# Side-chain variation in a minibinder against a hemerythrin-like protein

The binder covered a largely helical surface of the hemerythrin-like protein from *Naegleria gruberi*, where leucine, valine and alanine lay among charged residues and adjoining loops.

Target sequence: MATTIPSPFNWDSSFCVGNNELNEQHKKLFALINALDANRSSASALKELLDFVVMHFKAEEDLFAKVNFSDSTSHKETHDKFVQDALGLKTVGDAEIQFIKQWLVNHIKGSDMKYKGVL

Starting sequence of the 93-residue minibinder: QSALARVEERAKTGDPEFQQMHLFAIIRTHITLYMAFRKAEAKGRKVDAREVYEKVRRLLLREARKNGYKEEDTELALEFAKEEIERVVRNLN

Here is the predicted structure of the unmutated complex.
Amino acid sequence: MATTIPSPFNWDSSFCVGNNELNEQHKKLFALINALDANRSSASALKELLDFVVMHFKAEEDLFAKVNFSDSTSHKETHDKFVQDALGLKTVGDAEIQFIKQWLVNHIKGSDMKYKGVL
Amino acid sequence: QSALARVEERAKTGDPEFQQMHLFAIIRTHITLYMAFRKAEAKGRKVDAREVYEKVRRLLLREARKNGYKEEDTELALEFAKEEIERVVRNLN
């Protein structure tokens, strides 16, 4: 599913997944991606983004286990796929920023919407 | 001074080789951590920070040898990886 990347790149109510804590984590992902885009050579900006992605994936997956979410296995596979694709990053340029932005919006609108009303 | 702070200071020199090496270190550190937590969860175990560091260390040393990275920069990347792994494992284990 091809989801339009918002411009400017900001969370809006169309990204609401029905869980306040996860919505706030998604907002922070938008902010961290913007911070990286604003200073693409920053080691700190990249580290903060990846650190938070790992923490965010764990937070979602812990909730999946807590409620026995039926799509948990498939959802975890999308997280693993992103992590595997990130191994190919060698620089932070236009293509890499586009990849990260596109992944986030597709993931929220596709995979995360499946847990709306459940988490 | 933390290894991350020293990395940021070193990055100010604008050396593209250092930036490439450190991008590799950041990505491999966090991905190796992610995979370690995935595996540990599947087995009902806790992540062993030393085991994660040894995997990352081997990857970093191999990359440094392949690309001829300066010894000082490689050592700094290893310190960064160790600090990050210990911090993440402490917080998420």
């Amino acid at each position: 599913m091809a989801t339009t990347i918002p411009s400017p790149f900001n969370w809006d109510s169309s990204f609401c997944v029905g869980n306040n804590e996860l919505n706030e984590q998604h907002k922070k992902l938008f902010a961290l991606i913007n911070a990286l885009d604003a200073n693409r050579s920053s080691a700190s900006a990249l580290k903060e983004l990846l650190d938070f992605v790992v923490m965010h994936f764990k937070a979602e997956e812990d909730l999946f286990a807590k409620v026995n979410f039926s799509d948990s296995t498939s959802h975890k596979e999308t997280h693993d796929k992103f992590v595997q694709d990130a191994l190919g990053l060698k620089t932070v340029g236009d293509a890499e920023i586009q990849f990260i932005k596109q992944w986030l919006v597709n993931h929220i609108k596709g995979s995360d919407m499946k847990y709306k009303g459940v988490l | 001074q933390s290894a991350l702070a020293r990395v940021e200071e070193r990055a100010k020199t604008g050396d593209p080789e250092f930036q490439q090496m450190h991008l590799f270190a950041i990505i491999r550190t966090h991905i190796t951590l992610y995979m370690a937590f995935r595996k540990a969860e599947a087995k009902g175990r806790k992540v062993d920070a030393r085991e994660v560091y040894e995997k990352v260390r081997r990857l970093l040393l191999r990359e440094a040898r392949k690309n001829g990275y300066k010894e000082e920069d490689t050592e700094l990347a290893l310190e960064f990886a160790k600090e990050e792994i210990e911090r993440v494992v402490r917080n998420l284990n």

All structures and outcomes described here were computed predictions, and none was tested in the laboratory. In each round, a script mutated the running best, and the variant was compared with it. Residues belong to the binder unless assigned to the target.

## Round 1: I31M, R38Y and R87Q

In helix 2, I31 rested against target V83, A86 and L87, and R38 formed salt bridges with target E61 and D80. In helix 4, R87 paired with target D51. The I31M, R38Y and R87Q substitutions were together about neutral for predicted affinity and were not kept. The pose changed and none of the new residues held a steady contact, leaving the level result unexplained.

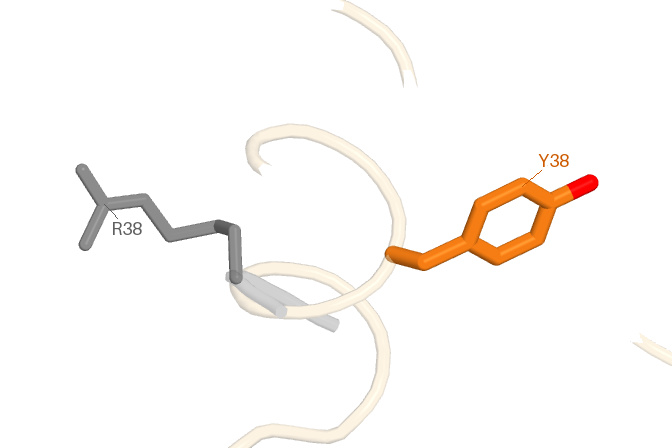
R38Y, with the old binder laid onto the new pose and no target residue near enough to draw; close-ups show old side chains gray, new ones orange and target residues blue. Throughout, dashed lines are the polar contacts of just the one model drawn; the text counts only contacts that most of the models share.

## Round 2: E8S, I31W and R87K

Positions 31 and 87 changed again, alongside E8 in helix 1, which hydrogen-bonded to the backbone of target S44. I judged E8S, I31W and R87K a winning set for predicted binding, and it became the running best. S8 lost contact and K87 lacked the salt bridge, while W31 additionally reached target L50 and F82. Extra nonpolar burial may have helped, although no mutation was isolated.

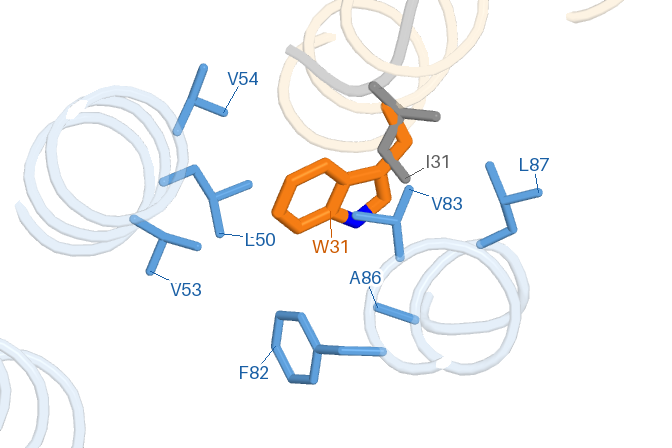
I31W among target L50, F82, V83, A86 and L87.

## Round 3: I27H

I27, in helix 2, lay against target L46 and L89. With I27H in place, predicted binding fell. Histidine hydrogen-bonded to the backbone of target A86 and L89 but left target L46. These bonds probably did not repay the cost of burying a polar ring among leucines.

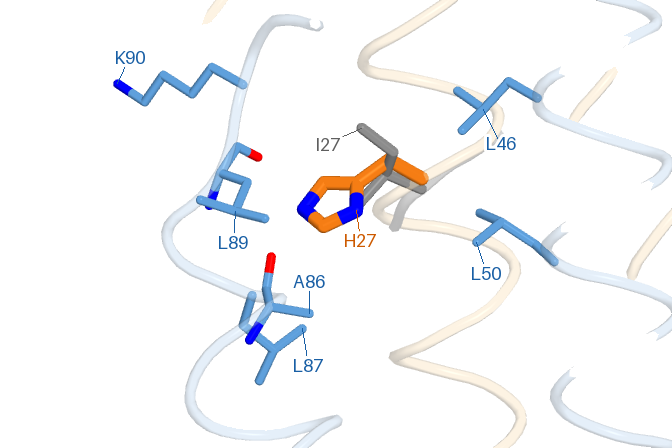
I27H beside target L46, A86, L87 and L89.

## Round 4: W31Y, Y34S and R38Y

W31 occupied the nonpolar patch, Y34 touched target F57, D80 and V83, and R38 paired with target E61 and D80. Relative to the running best, W31Y, Y34S and R38Y greatly lowered predicted affinity. The binder could not be placed reliably, perhaps because several central contacts were disturbed at once.

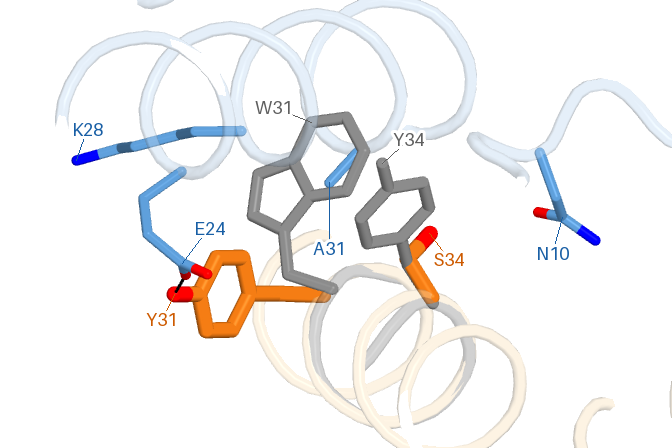
W31Y and Y34S, with the old binder laid onto the new pose, near target N10, E24, K28 and A31.

## Round 5: W31V

W31 spanned target L50, F82, V83, A86 and L87. The W31V substitution enhanced predicted affinity and was carried forward. Valine touched only target V83 and L87, so broader contact had not meant a better fit. Its compact side chain may have let the helix settle more comfortably.

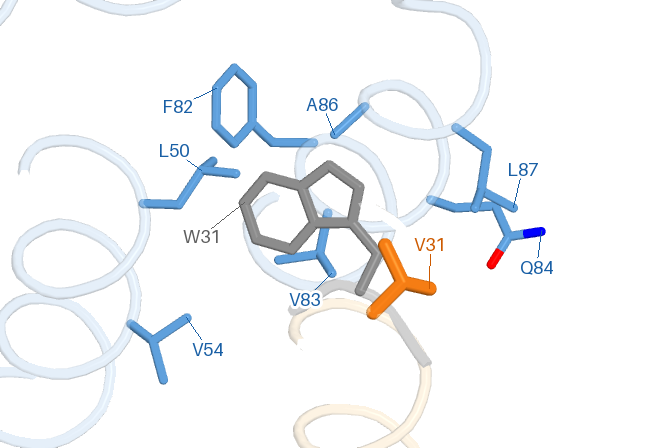
W31V beside target L50, F82, V83 and L87.

## Round 6: H30R, V31L and R38N

H30 touched target L50 and hydrogen-bonded to target D51, V31 met the nonpolar patch, and R38 held its salt bridges. I counted H30R, V31L and R38N a losing combination for modelled binding. R30 paired with target D51, L31 added target A86, and N38 hydrogen-bonded to target K76 and D80. Losing the salt bridges of R38 may have outweighed these gains.

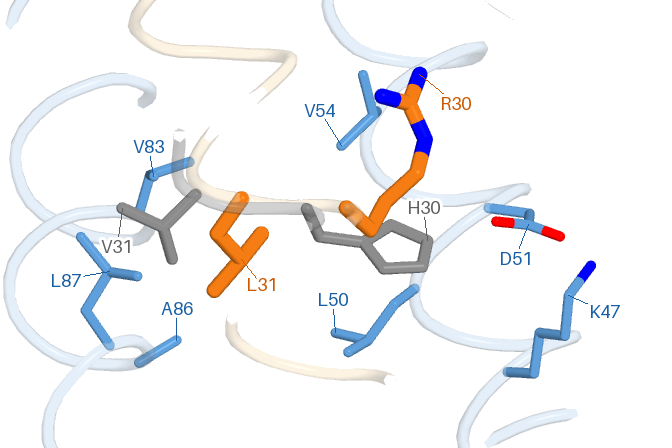
H30R and V31L with target L50, D51, V54, V83 and L87.

## Round 7: L23I and V88Q

L23, in helix 2, contacted target L46, K90 and T91, whereas V88, in helix 4, had no stable partner on the target. With L23I and V88Q in place, predicted binding stayed about level, and the running best stood. I23 retained only target L46 and Q88 grazed target D51, apparently a minor exchange.

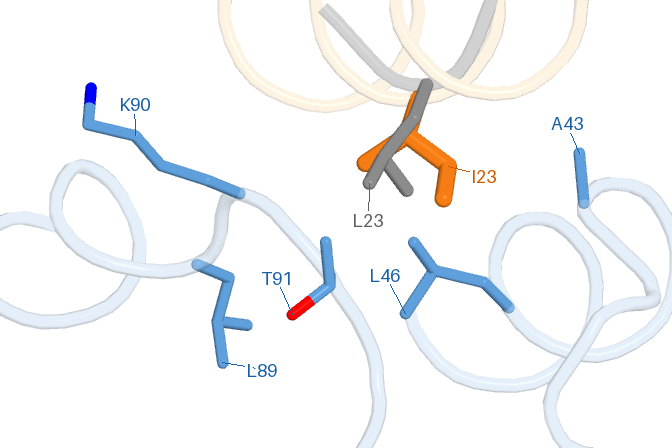
L23I near target L46, K90 and T91.

## Round 8: Y34D

Y34 lay against target V54 and V83 and hydrogen-bonded to target D80. Relative to the running best, Y34D sharply lowered computed affinity. Aspartate made no lasting contact, and the pose changed. Removing the ring and bringing a negative charge toward target D80 probably both contributed.

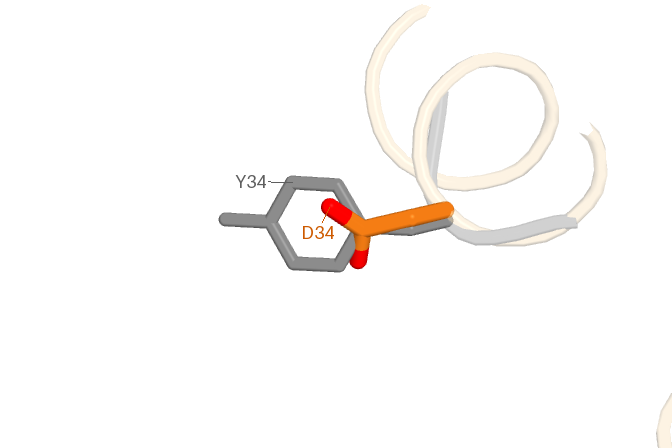
Y34D, with the old binder laid onto the new pose and no target residue close enough to draw.

## Round 9: L23F, I27M and H30T

L23 and I27 shared target L46 and the loop around target K90, while H30 engaged target L50 and D51. The L23F, I27M and H30T substitutions reduced predicted affinity. F23 spread along the loop, M27 moved to target L50 and A86, and T30 only brushed target L50 and V54. The lost hydrogen bond to target D51 was one plausible cause.

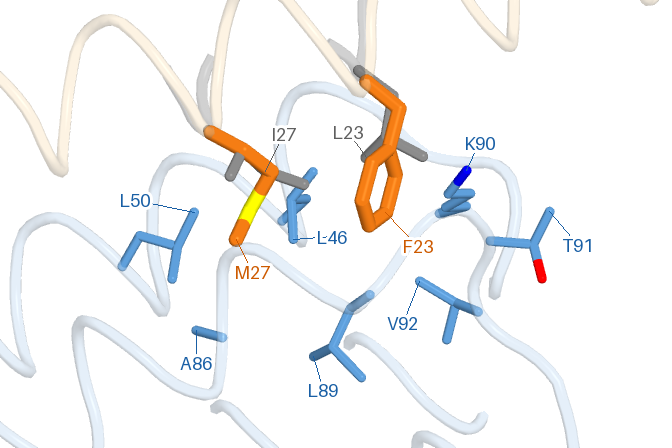
L23F and I27M among target L46, L50, A86, L89 and V92.

## Round 10: L23F

L23, against target L46, K90 and T91, was next mutated alone. I rated L23F roughly neutral for predicted binding, and it was not retained. The ring met target S41, S42, A43, L46 and V92. This tolerance suggested that the preceding loss involved I27M or H30T.

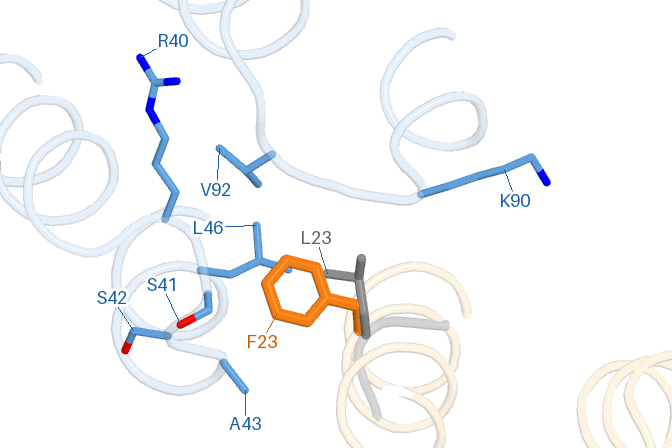
L23F with target S41, S42, A43, L46 and V92.

## Round 11: L23I, E41R and V88Q

The mutations of round 7 returned with E41R in helix 2, where glutamate paired with target K76 but sat near the like charge of target E61. With all three in place, predicted binding rose slightly, giving a new running best. R41 formed a salt bridge with target D62, despite lying near target K58. Q88 hydrogen-bonded to target D51, and I23 touched target L46. Since the other two mutations had been neutral together, E41R probably supplied the small gain.

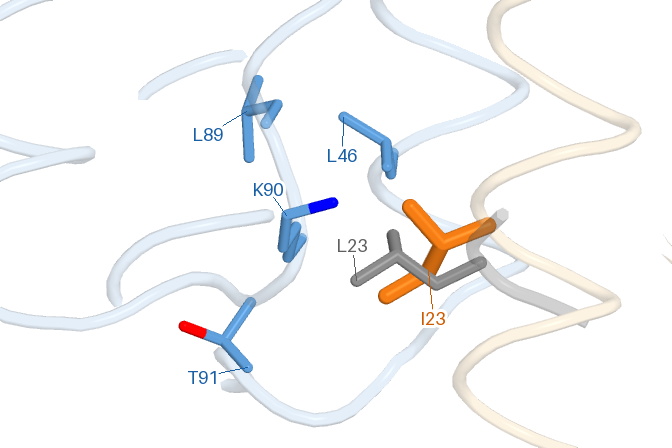
L23I beside target L46, L89, K90 and T91.

## Round 12: L92F

L92, in helix 4, leaned on target K58. Relative to the running best, L92F lowered expected affinity. Phenylalanine found no steady contact, possibly because its rigid ring fitted poorly along the lysine's aliphatic stem.

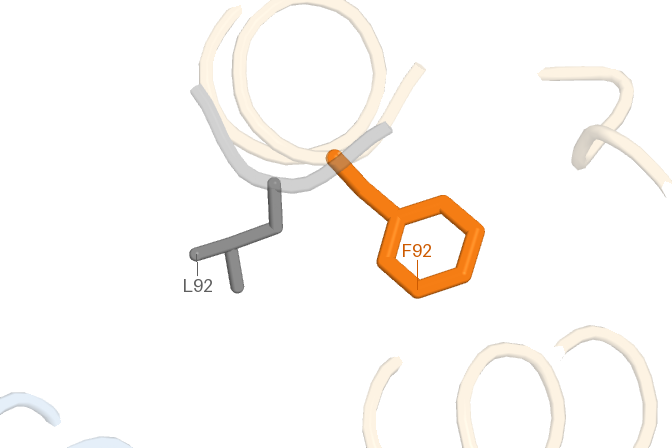
L92F, with the old binder laid onto the new pose and no target residue within drawing range.

## Round 13: L92N

The same leucine beside target K58 was exchanged for a small amide. The L92N substitution reduced modelled affinity. Asparagine also lost contact, suggesting that this site preferred both the shape and the nonpolar character of leucine.

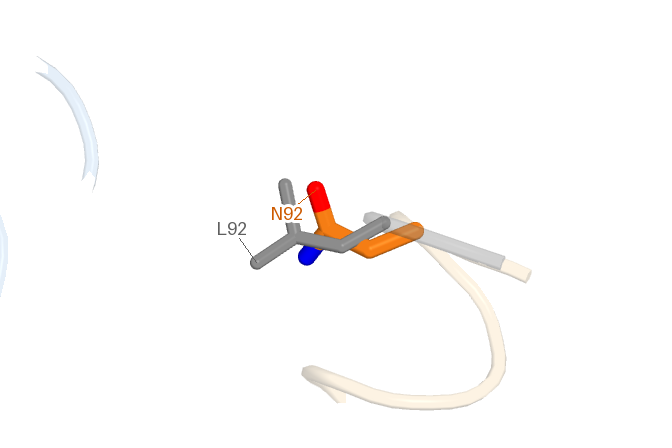
L92N, with the old binder laid onto the new pose and no target residue near enough to show.

## Round 14: F80Y

F80, in helix 4, rested against target K47. I judged F80Y a heavy loser for predicted binding. Tyrosine kept that contact, although I26 lost its own with the same lysine. The added hydroxyl may have disturbed packing, but the contacts did not explain so large a loss.

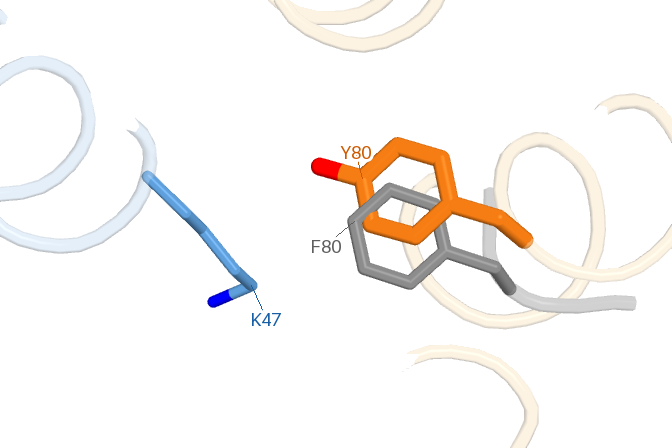
F80Y against target K47.

## Round 15: V31I, R65K and L92N

V31 touched target V83 and L87, L92 met target K58, and R65, in helix 3, had no persistent target contact. With V31I, R65K and L92N in place, predicted binding fell steeply. I31 added target A86, N92 hydrogen-bonded to target K58, and K65 remained unengaged. L92N, unfavorable alone, probably contributed, but the further loss could not be assigned.

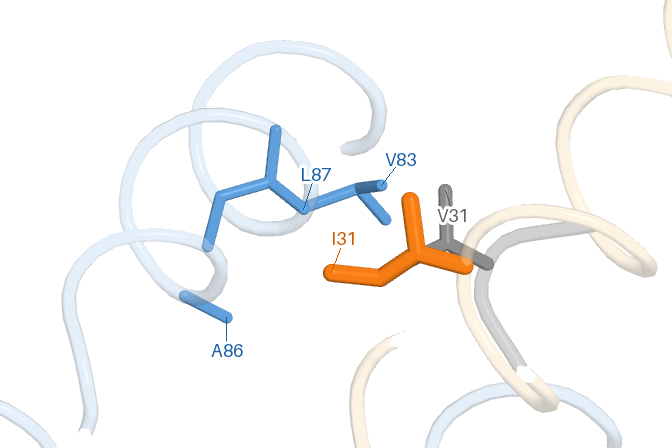
V31I with target V83, A86 and L87.

## Round 16: L4D, R38N and L92F

L4, in helix 1, touched target K47, R38 paired with target D80, and L92 met target K58. Relative to the running best, L4D, R38N and L92F lowered computed affinity. D4 scarcely reached target K47, N38 hydrogen-bonded to target K76 and D80, and F92 lost contact. L92F might have sufficed to cause the decline, so the other effects remained uncertain.

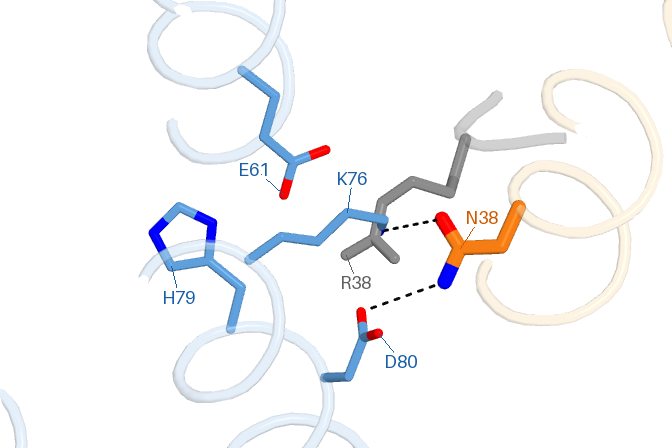
R38N among target E61, K76, H79 and D80.

## Round 17: S8E and E84I

S8 lacked a steady target contact, while E84, in helix 4, paired with target K47 but lay near the like charge of target D51. The S8E and E84I substitutions enhanced predicted affinity and were kept. The restored E8 hydrogen-bonded to target S42 and the backbone of target A43 and S44, at a helix start, where negative charge is generally favorable. I84 touched target K47 without repelling target D51. Either mutation could have produced the gain.

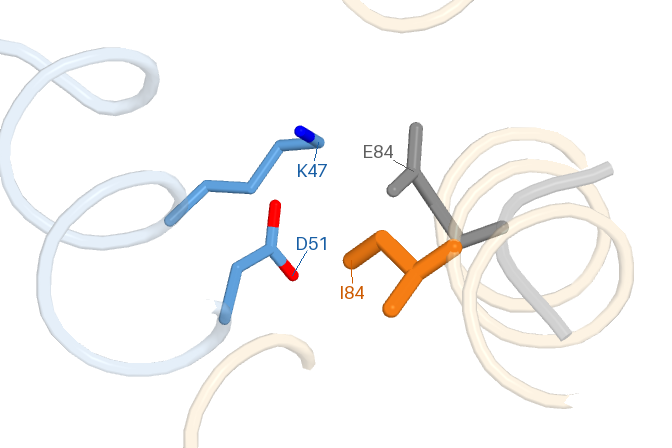
E84I beside target K47 and D51.

## Round 18: I23F, I27M and N91L

I23 contacted target L46 and K90 through V92, I27 met target A86, L87 and L89, and N91, in helix 4, touched target M55. I rated I23F, I27M and N91L about neutral for predicted binding, and the running best stood. F23 kept the same partners, M27 lay against target L50 and A86, and L91 disengaged. One nonpolar arrangement apparently substituted for another.

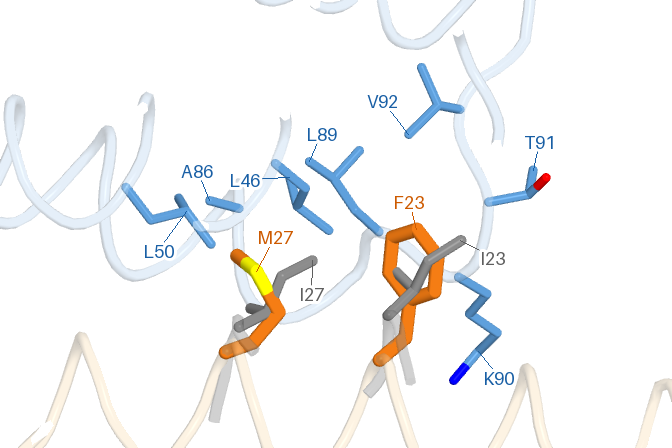
I23F and I27M among target L46, L50, A86, K90 and V92.

## The design carrying L23I, I31V, E41R, E84I, R87K and V88Q

The variant from round 17 ranked best overall, with predicted binding far better than that of the starting design.

Its sequence: QSALARVEERAKTGDPEFQQMHIFAIIRTHVTLYMAFRKARAKGRKVDAREVYEKVRRLLLREARKNGYKEEDTELALEFAKEIIEKQVRNLN

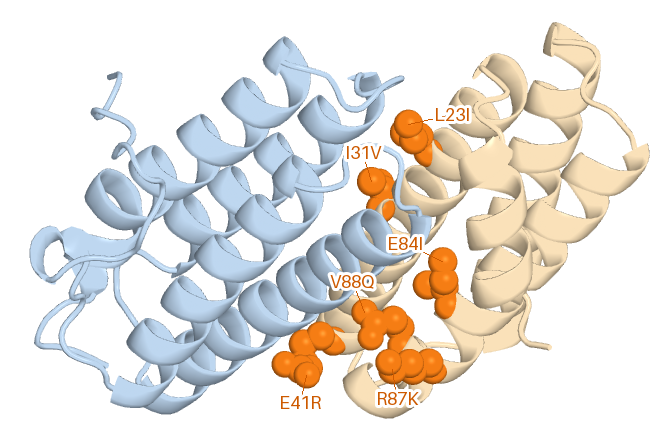
The whole final complex, with the target pale blue, the binder pale orange and side chains that differ from the start as orange spheres.

The predictions favored an interface carried by binder helix 2, with a nonpolar residue at 27, compact valine at 31 against target V83 and L87, and tyrosine at 34. Position 23 tolerated leucine, isoleucine or phenylalanine. H30, R38 and R41 complemented the target's acidic D51, E61, D62 and D80, although support for them came only from combined mutations.

On the flanks, the predictions favored phenylalanine at 80 and leucine at 92 against target K47 and K58, respectively, together with the pairing of glutamate at 8 and isoleucine at 84. They disfavored tryptophan in place of valine at 31, phenylalanine at 92, and added polarity at 27, 34, 80 or 92, even where it offered new hydrogen bonds.